Scientist: The target is the mobilization protein from Clostridium botulinum, or possibly one domain of it: MCTNLTKTCVFRVSEKEKKDINKKAESNNLKPSEYLRKKVLEPNMNTINDLLDLRELYIKENIDITFLNKVIADLLNLQK

The starting antibody Fv, numbered sequentially along each chain, is: VH: EVKLVESGGDLVKPGGSLKLSCAASGFTFSSYNMSWVRQTPDKRLEWVATINADGDIKYYPDSVKGRFTISRDNAKNTLYLQIDSLKSEDTAIYFCARGQTGPEWDYWGQGTSVTVSS VL: DIVMTQSPATLSVTPGDRVSLSCRASQTILNDLHWYQQKSHESPRLLIKFASTLESGIPSRFSGSGSGSDFTLSINSVEPEDVGVYYCQNSLYLPATFGGGTKLEIK

Folding the sequences together gives this model.
Amino acid sequence: MCTNLTKTCVFRVSEKEKKDINKKAESNNLKPSEYLRKKVLEPNMNTINDLLDLRELYIKENIDITFLNKVIADLLNLQK
Amino acid sequence: EVKLVESGGDLVKPGGSLKLSCAASGFTFSSYNMSWVRQTPDKRLEWVATINADGDIKYYPDSVKGRFTISRDNAKNTLYLQIDSLKSEDTAIYFCARGQTGPEWDYWGQGTSVTVSS
Amino acid sequence: DIVMTQSPATLSVTPGDRVSLSCRASQTILNDLHWYQQKSHESPRLLIKFASTLESGIPSRFSGSGSGSDFTLSINSVEPEDVGVYYCQNSLYLPATFGGGTKLEIK
Repeated sequence: MCTNLTKTCVFRVSEKEKKDINKKAESNNLKPSEYLRKKVLEPNMNTINDLLDLRELYIKENIDITFLNKVIADLLNLQK
Repeated sequence: EVKLVESGGDLVKPGGSLKLSCAASGFTFSSYNMSWVRQTPDKRLEWVATINADGDIKYYPDSVKGRFTISRDNAKNTLYLQIDSLKSEDTAIYFCARGQTGPEWDYWGQGTSVTVSS
Repeated sequence: DIVMTQSPATLSVTPGDRVSLSCRASQTILNDLHWYQQKSHESPRLLIKFASTLESGIPSRFSGSGSGSDFTLSINSVEPEDVGVYYCQNSLYLPATFGGGTKLEIK
């Protein structure tokens, strides 16, 4: 699905925080707005996907997934 | 043939205690997580406790935490539920259930009835 | 806690009918949804695990579909022995929670 970015979010930061955000965005080859949008909207998705891959292996091997599910559920709740 | 047979249900007064047992046979009991699930008089099902195969990890909903204690004796193929500080809302049929990879239960016992009444 | 909502509450059918039972979770539970059948005066019986996997020994007329928050149990040709109450259950989040059930009955 193609998504057009048509809205702006504004928040205030200290001078030091602005420099830190810009440096982190640069090290990820992203513009500051792109970096912030990714970190705010999609935290932990790579980790969740890796854990889901591990879970599928555990289910195939009939290994208890109760604790793994608790971790996945906690991570999913952080994205709300 | 997998069999789960619950016992120990009784009529008790509020504030009382009760210990339920579940005798397991027909499978390697020590390899499976086990749970207690209850059915209230209005036919709603409610999970109340899970214990892992080794018996060292236990899970409870907040509604029973601190009052219910699940335990197992793998040498006797027996699952237990200690129920303390009984309340009227604990009135239910209590089922012993075998888990596969978690709280999805492929075999259930016939249940034992607990009634909490003054 | 995850609220599981089942509909309809009661479903009256004729043998041979194709039926669908609905289950909705209050938030995504991935595919961690299981279906149980409970006949009168019996304990629950696992039919479908992880939304769509048929449990061993369950007739192939039963099937499950859906993911996320909307799930369906289907019976492609109802038999008289299918009378009972059907429950869905979440296992992604603790506490594991059940729906209120759908009663299937024969006209």

Colleague: All structures and binding effects here are computed estimates that only experiments could confirm.

Scientist: What happens with heavy-chain p.Thr101Gly and light-chain p.Tyr93Trp?

Colleague: The pair is predicted to weaken binding. In the starting design, heavy-chain Thr101 in CDR-H3 rests against the target's Asn62, Ile63 and Ile65 and forms a backbone hydrogen bond with Ile65. Light-chain Tyr93 in CDR-L3 covers target Ala73. The mutant has no reliable placement, perhaps because glycine removes packing or tryptophan crowds its site. The starting design remains the template, meaning the best design so far.

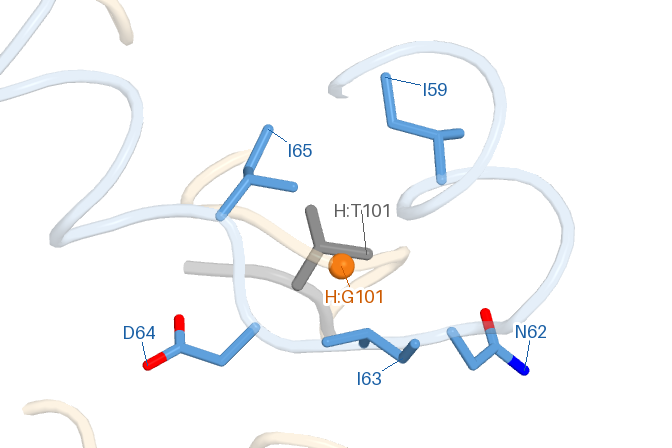
Heavy-chain p.Thr101Gly beside target Ile59 and Asn62 to Ile65, with the old side chain gray, the new one orange and target residues blue. Each close-up shows one of several predicted models, with close polar atoms joined by dashes; the text counts only contacts that most of the models share.

Scientist: And heavy-chain p.Thr101Val with light-chain p.Gln27Tyr, p.Leu30Ile and p.Asp32Ser?

Colleague: These are expected to enhance affinity. Heavy-chain Val101 keeps threonine's contacts and adds target Ile59. Replacing a hydroxyl with a methyl plausibly suits this isoleucine-rich patch.

In light-chain CDR-L1, Gln27 hydrogen-bonds to target Asn77 and Lys80, whereas Tyr27 lies against Leu76 and Lys80 and bonds to the Leu76 backbone. Ile30 extends leucine's contact with target Leu76 to Leu52. Ser32 gives up aspartate's salt bridge to target Arg55 and its bond to Asn69, but hydrogen-bonds to Arg55. Light-chain Thr28 also gains target Leu76, and Asn31 bonds to Glu56. Broader nonpolar contact may outweigh the lost salt bridge, though no single change can be credited. All four enter the template.

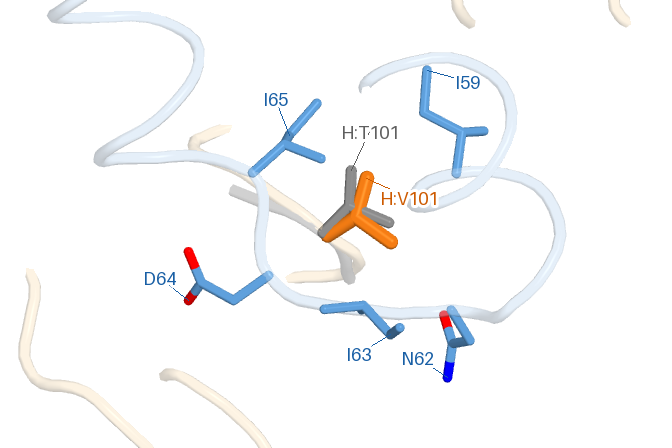
Heavy-chain p.Thr101Val with target Ile59 and Asn62 to Ile65.

Scientist: What about heavy-chain p.Val101Leu with light-chain p.Thr28Trp, p.Ile30Leu and p.Tyr93Val?

Colleague: That set is predicted to be highly damaging, so the template stays. No dependable complex emerges. Heavy-chain Leu101 might fit the isoleucine patch less well than valine. In the light chain, tryptophan adds considerable bulk beside target Leu76, while valine removes the ring over Ala73. Leu30 simply restores the starting residue.

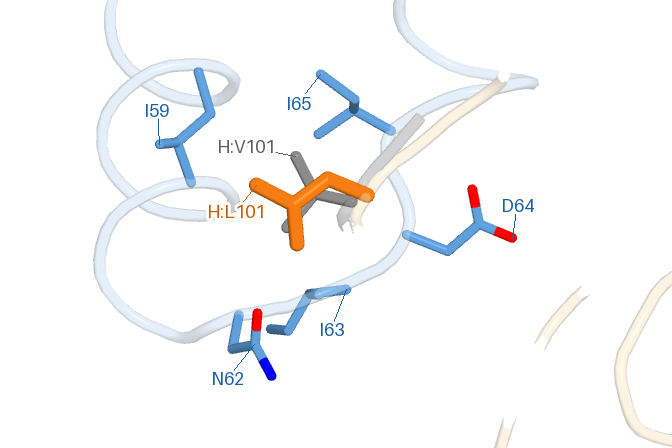
Heavy-chain p.Val101Leu with target Ile59 and Asn62 to Ile65.

Scientist: How does heavy-chain p.Gly99Ser fare with light-chain p.Tyr93Phe?

Colleague: The combination is computed to be favorable, and both changes join the template. Light-chain Phe93 retains tyrosine's contact with target Ala73 and also reaches Leu76. A ring without a hydroxyl may sit more comfortably on this nonpolar helix face. Heavy-chain position 99 makes no lasting target contact as either residue, though serine could influence the loop's shape.

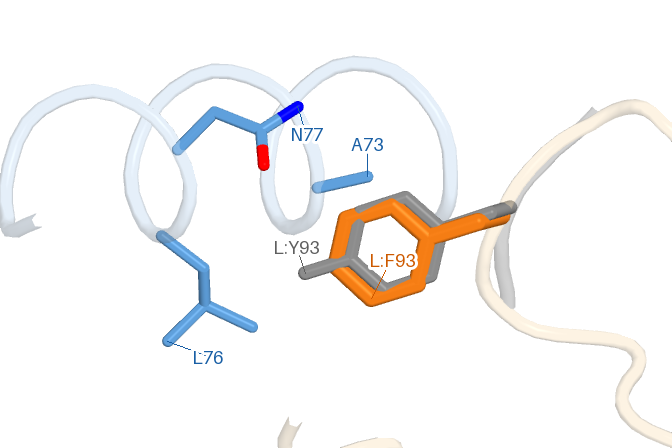
Light-chain p.Tyr93Phe with target Ala73, Leu76 and Asn77.

Scientist: Suppose the light chain takes p.Ile30Phe and p.Ser91Tyr.

Colleague: Affinity is expected to be sharply reduced, and neither is kept. Light-chain Ile30 nestles against target Leu52 and Leu76, while Ser91 has a backbone hydrogen bond with Asn69. With rings at both positions, the binding arrangement becomes uncertain, possibly through crowding.

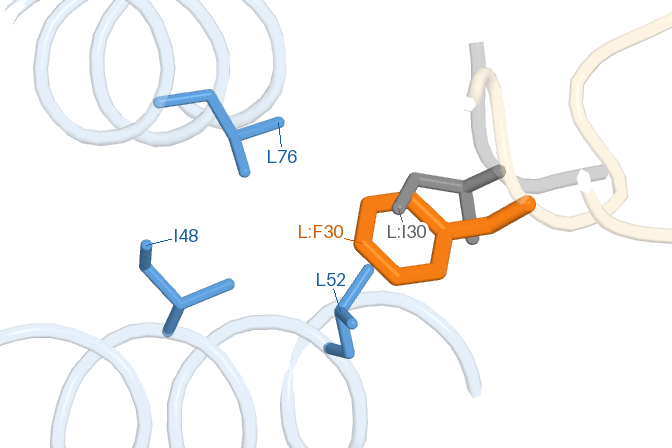
Light-chain p.Ile30Phe with target Ile48, Leu52 and Leu76.

Scientist: And light-chain p.Ile30Glu, p.Asn31Phe and p.Ser91Glu?

Colleague: Together they are predicted to weaken binding greatly, leaving the template as it is. The mutant has no trustworthy position on the target, so I can only infer why. Light-chain Glu30 would put a charge against target leucines, and Phe31 cannot make asparagine's side-chain hydrogen bonds with target Arg55 and Glu56. Light-chain Glu91 adds length and charge near target Asn69.

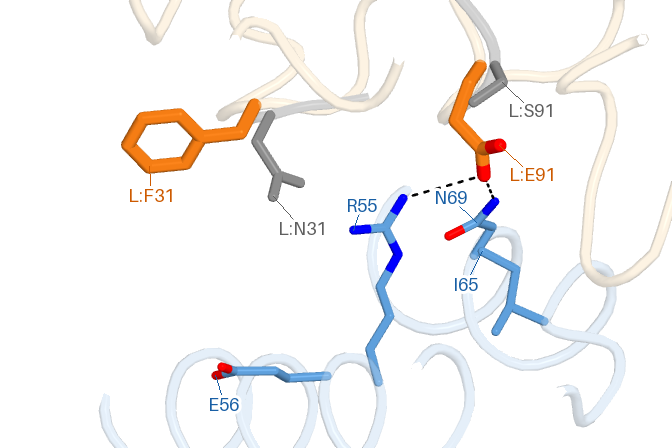
Light-chain p.Ser91Glu and p.Asn31Phe with target Arg55, Glu56, Ile65 and Asn69.

Scientist: What of heavy-chain p.Asn33Phe with light-chain p.Asn31Glu, p.Leu92Ile and p.Phe93Tyr?

Colleague: This mutant is computed to be strongly unfavorable and is set aside. Its placement is unresolved. Heavy-chain Asn33 in CDR-H1 hydrogen-bonds to target Asp64, which a phenyl ring cannot do. Light-chain Glu31 could attract target Arg55 but repel Glu56. Light-chain Ile92 moves the branch point of a side chain lying against target Asn69 and Ile72, and Tyr93 restores the hydroxyl. Their separate effects are unknown.

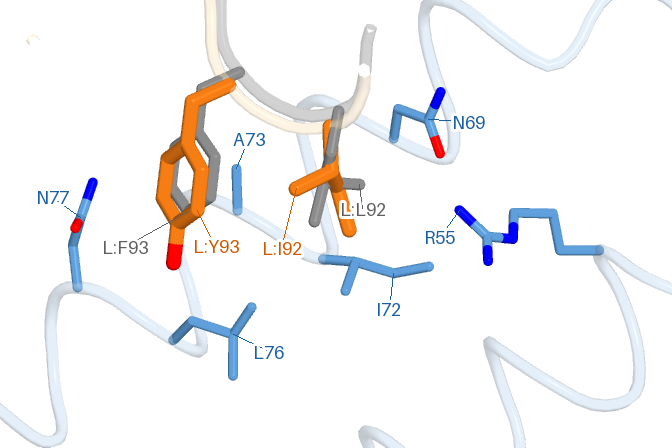
Light-chain p.Leu92Ile and p.Phe93Tyr with target Arg55, Asn69, Ile72, Ala73, Leu76 and Asn77.

Scientist: How about heavy-chain p.Gly102Gln with light-chain p.Thr28Ile and p.Asn31Gln?

Colleague: They are expected to reduce affinity substantially, and the template stands. Heavy-chain Gly102 only grazes target Ile65 and Thr66, but may leave little room for a side chain. Light-chain Thr28 touches target Leu76, where isoleucine looks chemically reasonable, and Gln31 lengthens the amide that meets Arg55 and Glu56. With no convincing complex for the mutant, the cause stays open.

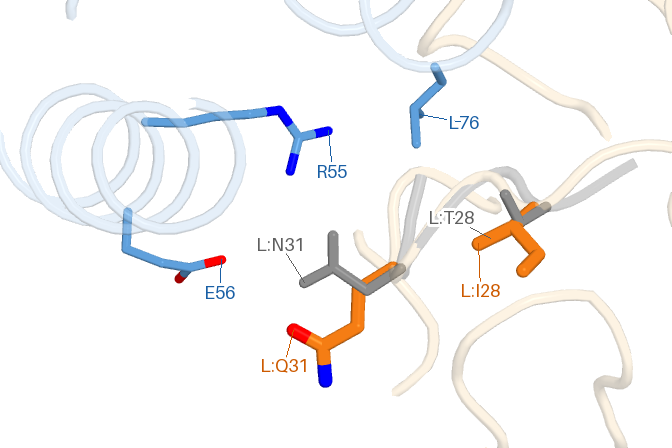
Light-chain p.Thr28Ile and p.Asn31Gln with target Arg55, Glu56 and Leu76, the mutant overlaid on the template's pose.

Scientist: What do heavy-chain p.Ser31Asn, p.Asn33Ile and p.Pro103Leu do?

Colleague: They are predicted to be advantageous, and this mutant becomes the template. Heavy-chain Ile33 trades asparagine's hydrogen bond to target Asp64 for packing against it, so that bond appears dispensable. Heavy-chain position 31 still lacks a stable contact, and Leu103, like proline, just brushes target Thr66. Light-chain Phe93 now also meets target Asn77. A subtle adjustment in fit is possible, but these contacts don't fully explain the gain.

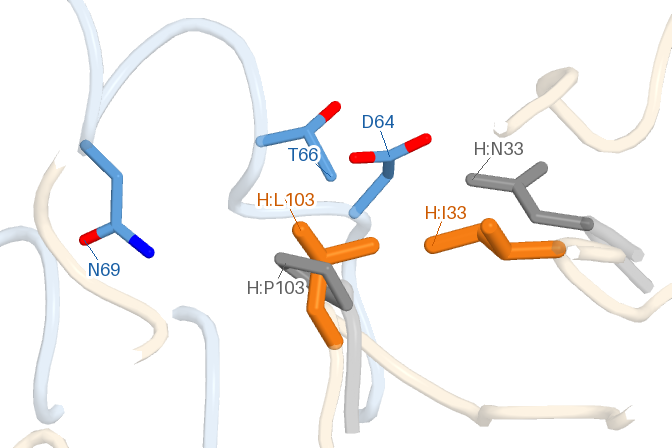
Heavy-chain p.Asn33Ile and p.Pro103Leu with target Asp64, Thr66 and Asn69.

Scientist: And heavy-chain p.Ile33Ser and p.Val101Gly with light-chain p.Tyr27Gln and p.Glu55Leu?

Colleague: Binding is predicted to weaken markedly, so none carries forward. Heavy-chain Gly101 keeps the backbone bond to target Ile65 but loses valine's packing on Ile59, Asn62, Ile63 and Ile65. Light-chain Gln27 bonds to target Asn77 and Lys80 and still lies along Lys80, but gives up Leu76. Heavy-chain Ser33 swaps packing on target Asp64 for a hydrogen bond, and Leu103 settles against Thr66. Light-chain position 55 has no persistent contact either way. The recovered hydrogen bonds apparently cannot make up for the lost packing.

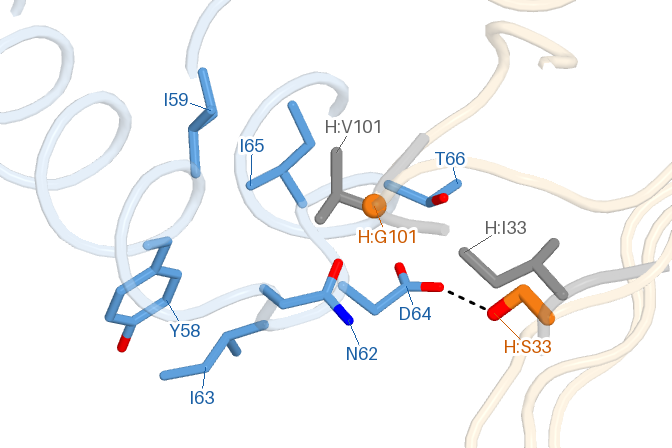
Heavy-chain p.Val101Gly and p.Ile33Ser with target Tyr58, Ile59 and Asn62 to Thr66.

Scientist: What about heavy-chain p.Gln100Arg with light-chain p.Leu33Val and p.Ser91Gly?

Colleague: The trio is computed to be very unfavorable, and the template is retained. Heavy-chain Gln100 leans on target Asn62, where arginine would bring extra length and charge. Light-chain Leu33 makes no regular target contact, and Ser91 by now only skims target Asn69. The mutant finds no clear binding position, which these modest contacts hardly explain.

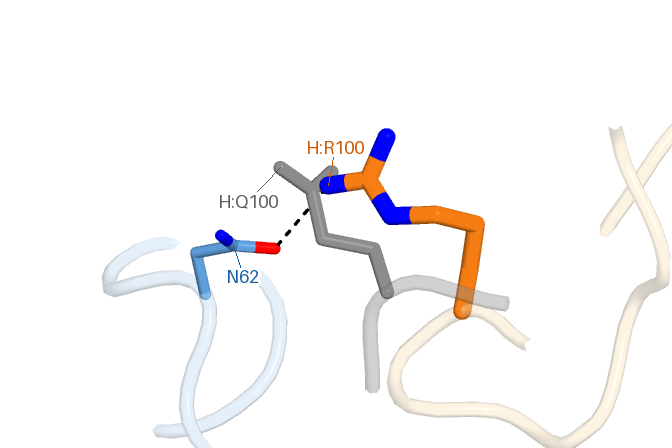
Heavy-chain p.Gln100Arg with target Asn62.

Scientist: And heavy-chain p.Gln100Arg with light-chain p.Ser52Thr and p.Ser91Gly?

Colleague: Those are predicted to be severely damaging and are not adopted. Light-chain Ser52 in CDR-L2 has no consistent target contact, and again the complex is ill-defined. Suspicion falls on the shared changes, which alter residues near target Asn62 and Asn69.

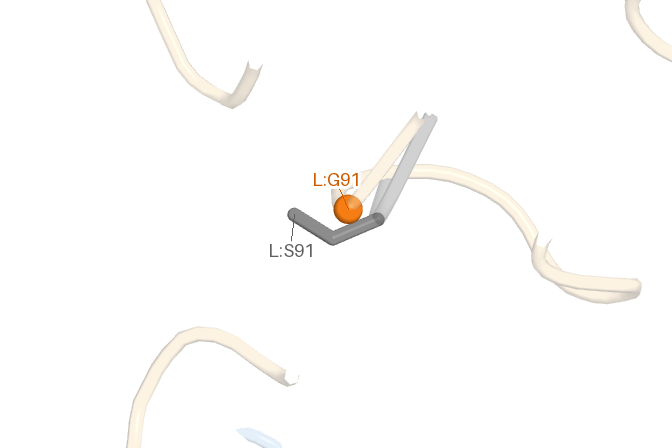
Light-chain p.Ser91Gly, with no target residue near enough to be drawn.

Scientist: How does heavy-chain p.Val101Gly do alongside light-chain p.Leu92Ala?

Colleague: Expect a large reduction in affinity, with the template unchanged. Heavy-chain Val101 covers the target patch around Ile59 and Ile65, and light-chain Leu92 covers Asn69 and Ile72. Trimming both probably removes support from separate parts of the interface, and no reliable arrangement remains.

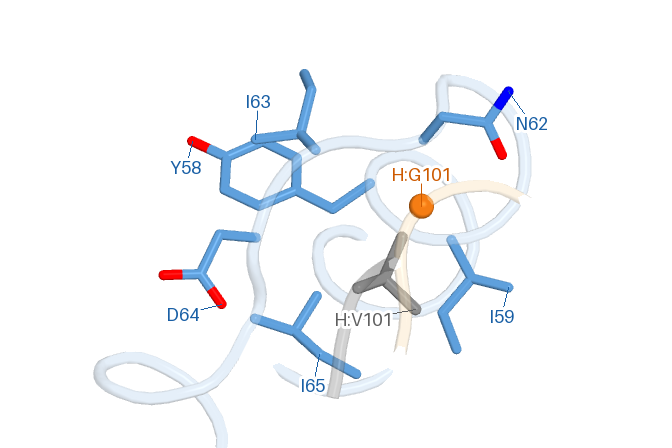
Heavy-chain p.Val101Gly with target Tyr58, Ile59 and Asn62 to Ile65.

Scientist: What if the only changes are heavy-chain p.Gln100Arg and light-chain p.Ser91Gly?

Colleague: That pair is predicted to weaken binding drastically, so the template holds. The mutant again cannot be placed with confidence, showing that the light-chain changes at 33 and 52 aren't needed for this loss. Either glutamine's contact with target Asn62 matters, or serine supports its loop near Asn69, or both.

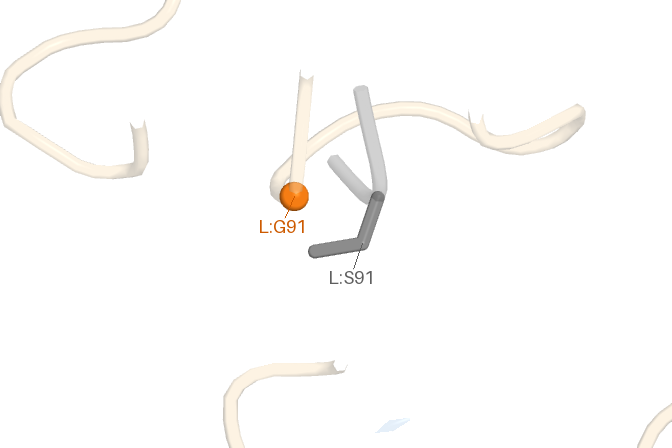
Light-chain p.Ser91Gly, with no target residue within drawing range.

Scientist: And heavy-chain p.Gln100Arg with light-chain p.Leu33Val?

Colleague: This is computed to be unfavorable, though less severely, and isn't kept. Heavy-chain Arg100 loses target Asn62, and neighboring Val101 shifts its packing from Ile65 to Asp64. Light-chain position 33 still makes no steady contact. The earlier mutant that also had light-chain p.Ser91Gly fares much worse against the template, so that change adds harm in this background. Glycine may make CDR-L3 too flexible.

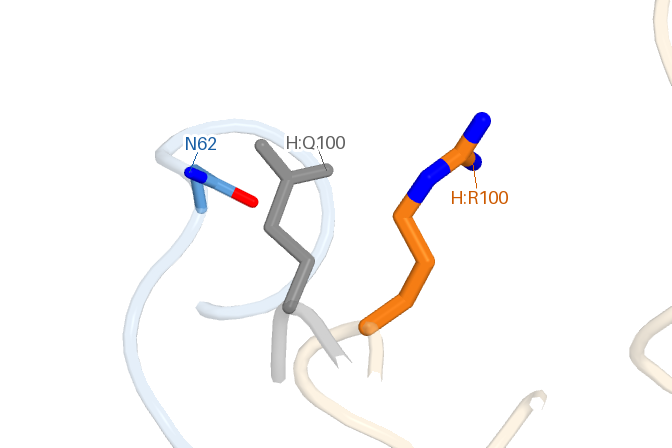
Heavy-chain p.Gln100Arg beside target Asn62.

Scientist: What happens with heavy-chain p.Val101Ile and light-chain p.Tyr27Asn, p.Ser32Tyr and p.Leu92His?

Colleague: They are expected to reduce affinity considerably, and are left out. No credible complex is obtained. Heavy-chain Ile101 enlarges a side chain already in close contact with the target's isoleucines. In the light chain, Asn27 removes the ring against target Leu76 and Lys80, Tyr32 adds bulk beside Arg55, and His92 brings polarity to Ile72. Any of these could contribute.

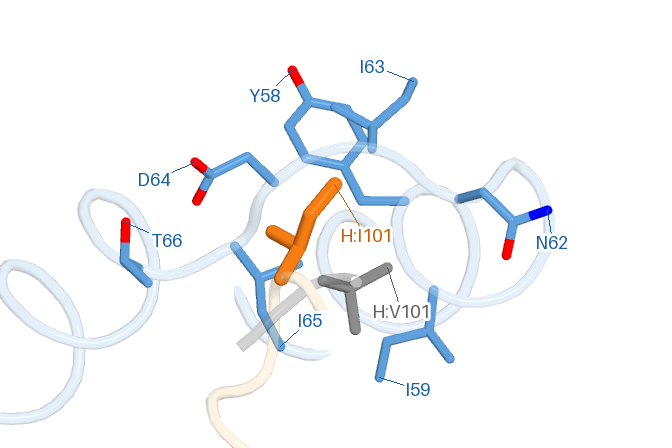
Heavy-chain p.Val101Ile with target Tyr58, Ile59 and Asn62 to Thr66, the mutant overlaid on the template's pose.

Scientist: Which design comes out best overall?

Colleague: The current template, which has a confidently modelled interface and is predicted to bind far more strongly than the starting design. It carries heavy-chain p.Ser31Asn, p.Asn33Ile, p.Gly99Ser, p.Thr101Val and p.Pro103Leu, with light-chain p.Gln27Tyr, p.Leu30Ile, p.Asp32Ser and p.Tyr93Phe.

Its sequence is: VH: EVKLVESGGDLVKPGGSLKLSCAASGFTFSNYIMSWVRQTPDKRLEWVATINADGDIKYYPDSVKGRFTISRDNAKNTLYLQIDSLKSEDTAIYFCARSQVGLEWDYWGQGTSVTVSS VL: DIVMTQSPATLSVTPGDRVSLSCRASYTIINSLHWYQQKSHESPRLLIKFASTLESGIPSRFSGSGSGSDFTLSINSVEPEDVGVYYCQNSLFLPATFGGGTKLEIK

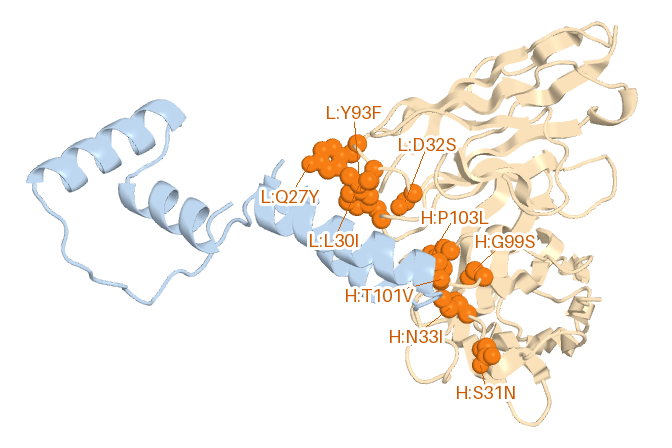
The whole final complex, with the target pale blue, the binder pale orange and side chains that differ from the start as orange spheres.

Scientist: So what does this target want from a binder?

Colleague: The predictions favor well-fitted nonpolar packing in two regions. Around target Ile59 and the Asn62 to Ile65 loop, they favor a compact valine at heavy-chain 101 with its backbone bond to Ile65. Heavy-chain Gln100, Ile33 and Tyr59 meet target Asn62, Asp64 and Thr66 respectively, and light-chain Phe50 covers Ile59 and Ile65.

Around target Leu76, they favor light-chain rings at 27 and 93, with Thr28 and an aliphatic Ile30, while Leu92 covers target Asn69 and Ile72. Small, neutral, polar light-chain residues at 31 and 32 suit target Arg55.

The predictions argue against glycine at heavy-chain 101 or light-chain 91, arginine at heavy-chain 100, bulky rings at light-chain 30 to 32, and trading packing for hydrogen bonds. Most of these appear only in combinations, so treat them as cautions rather than isolated effects.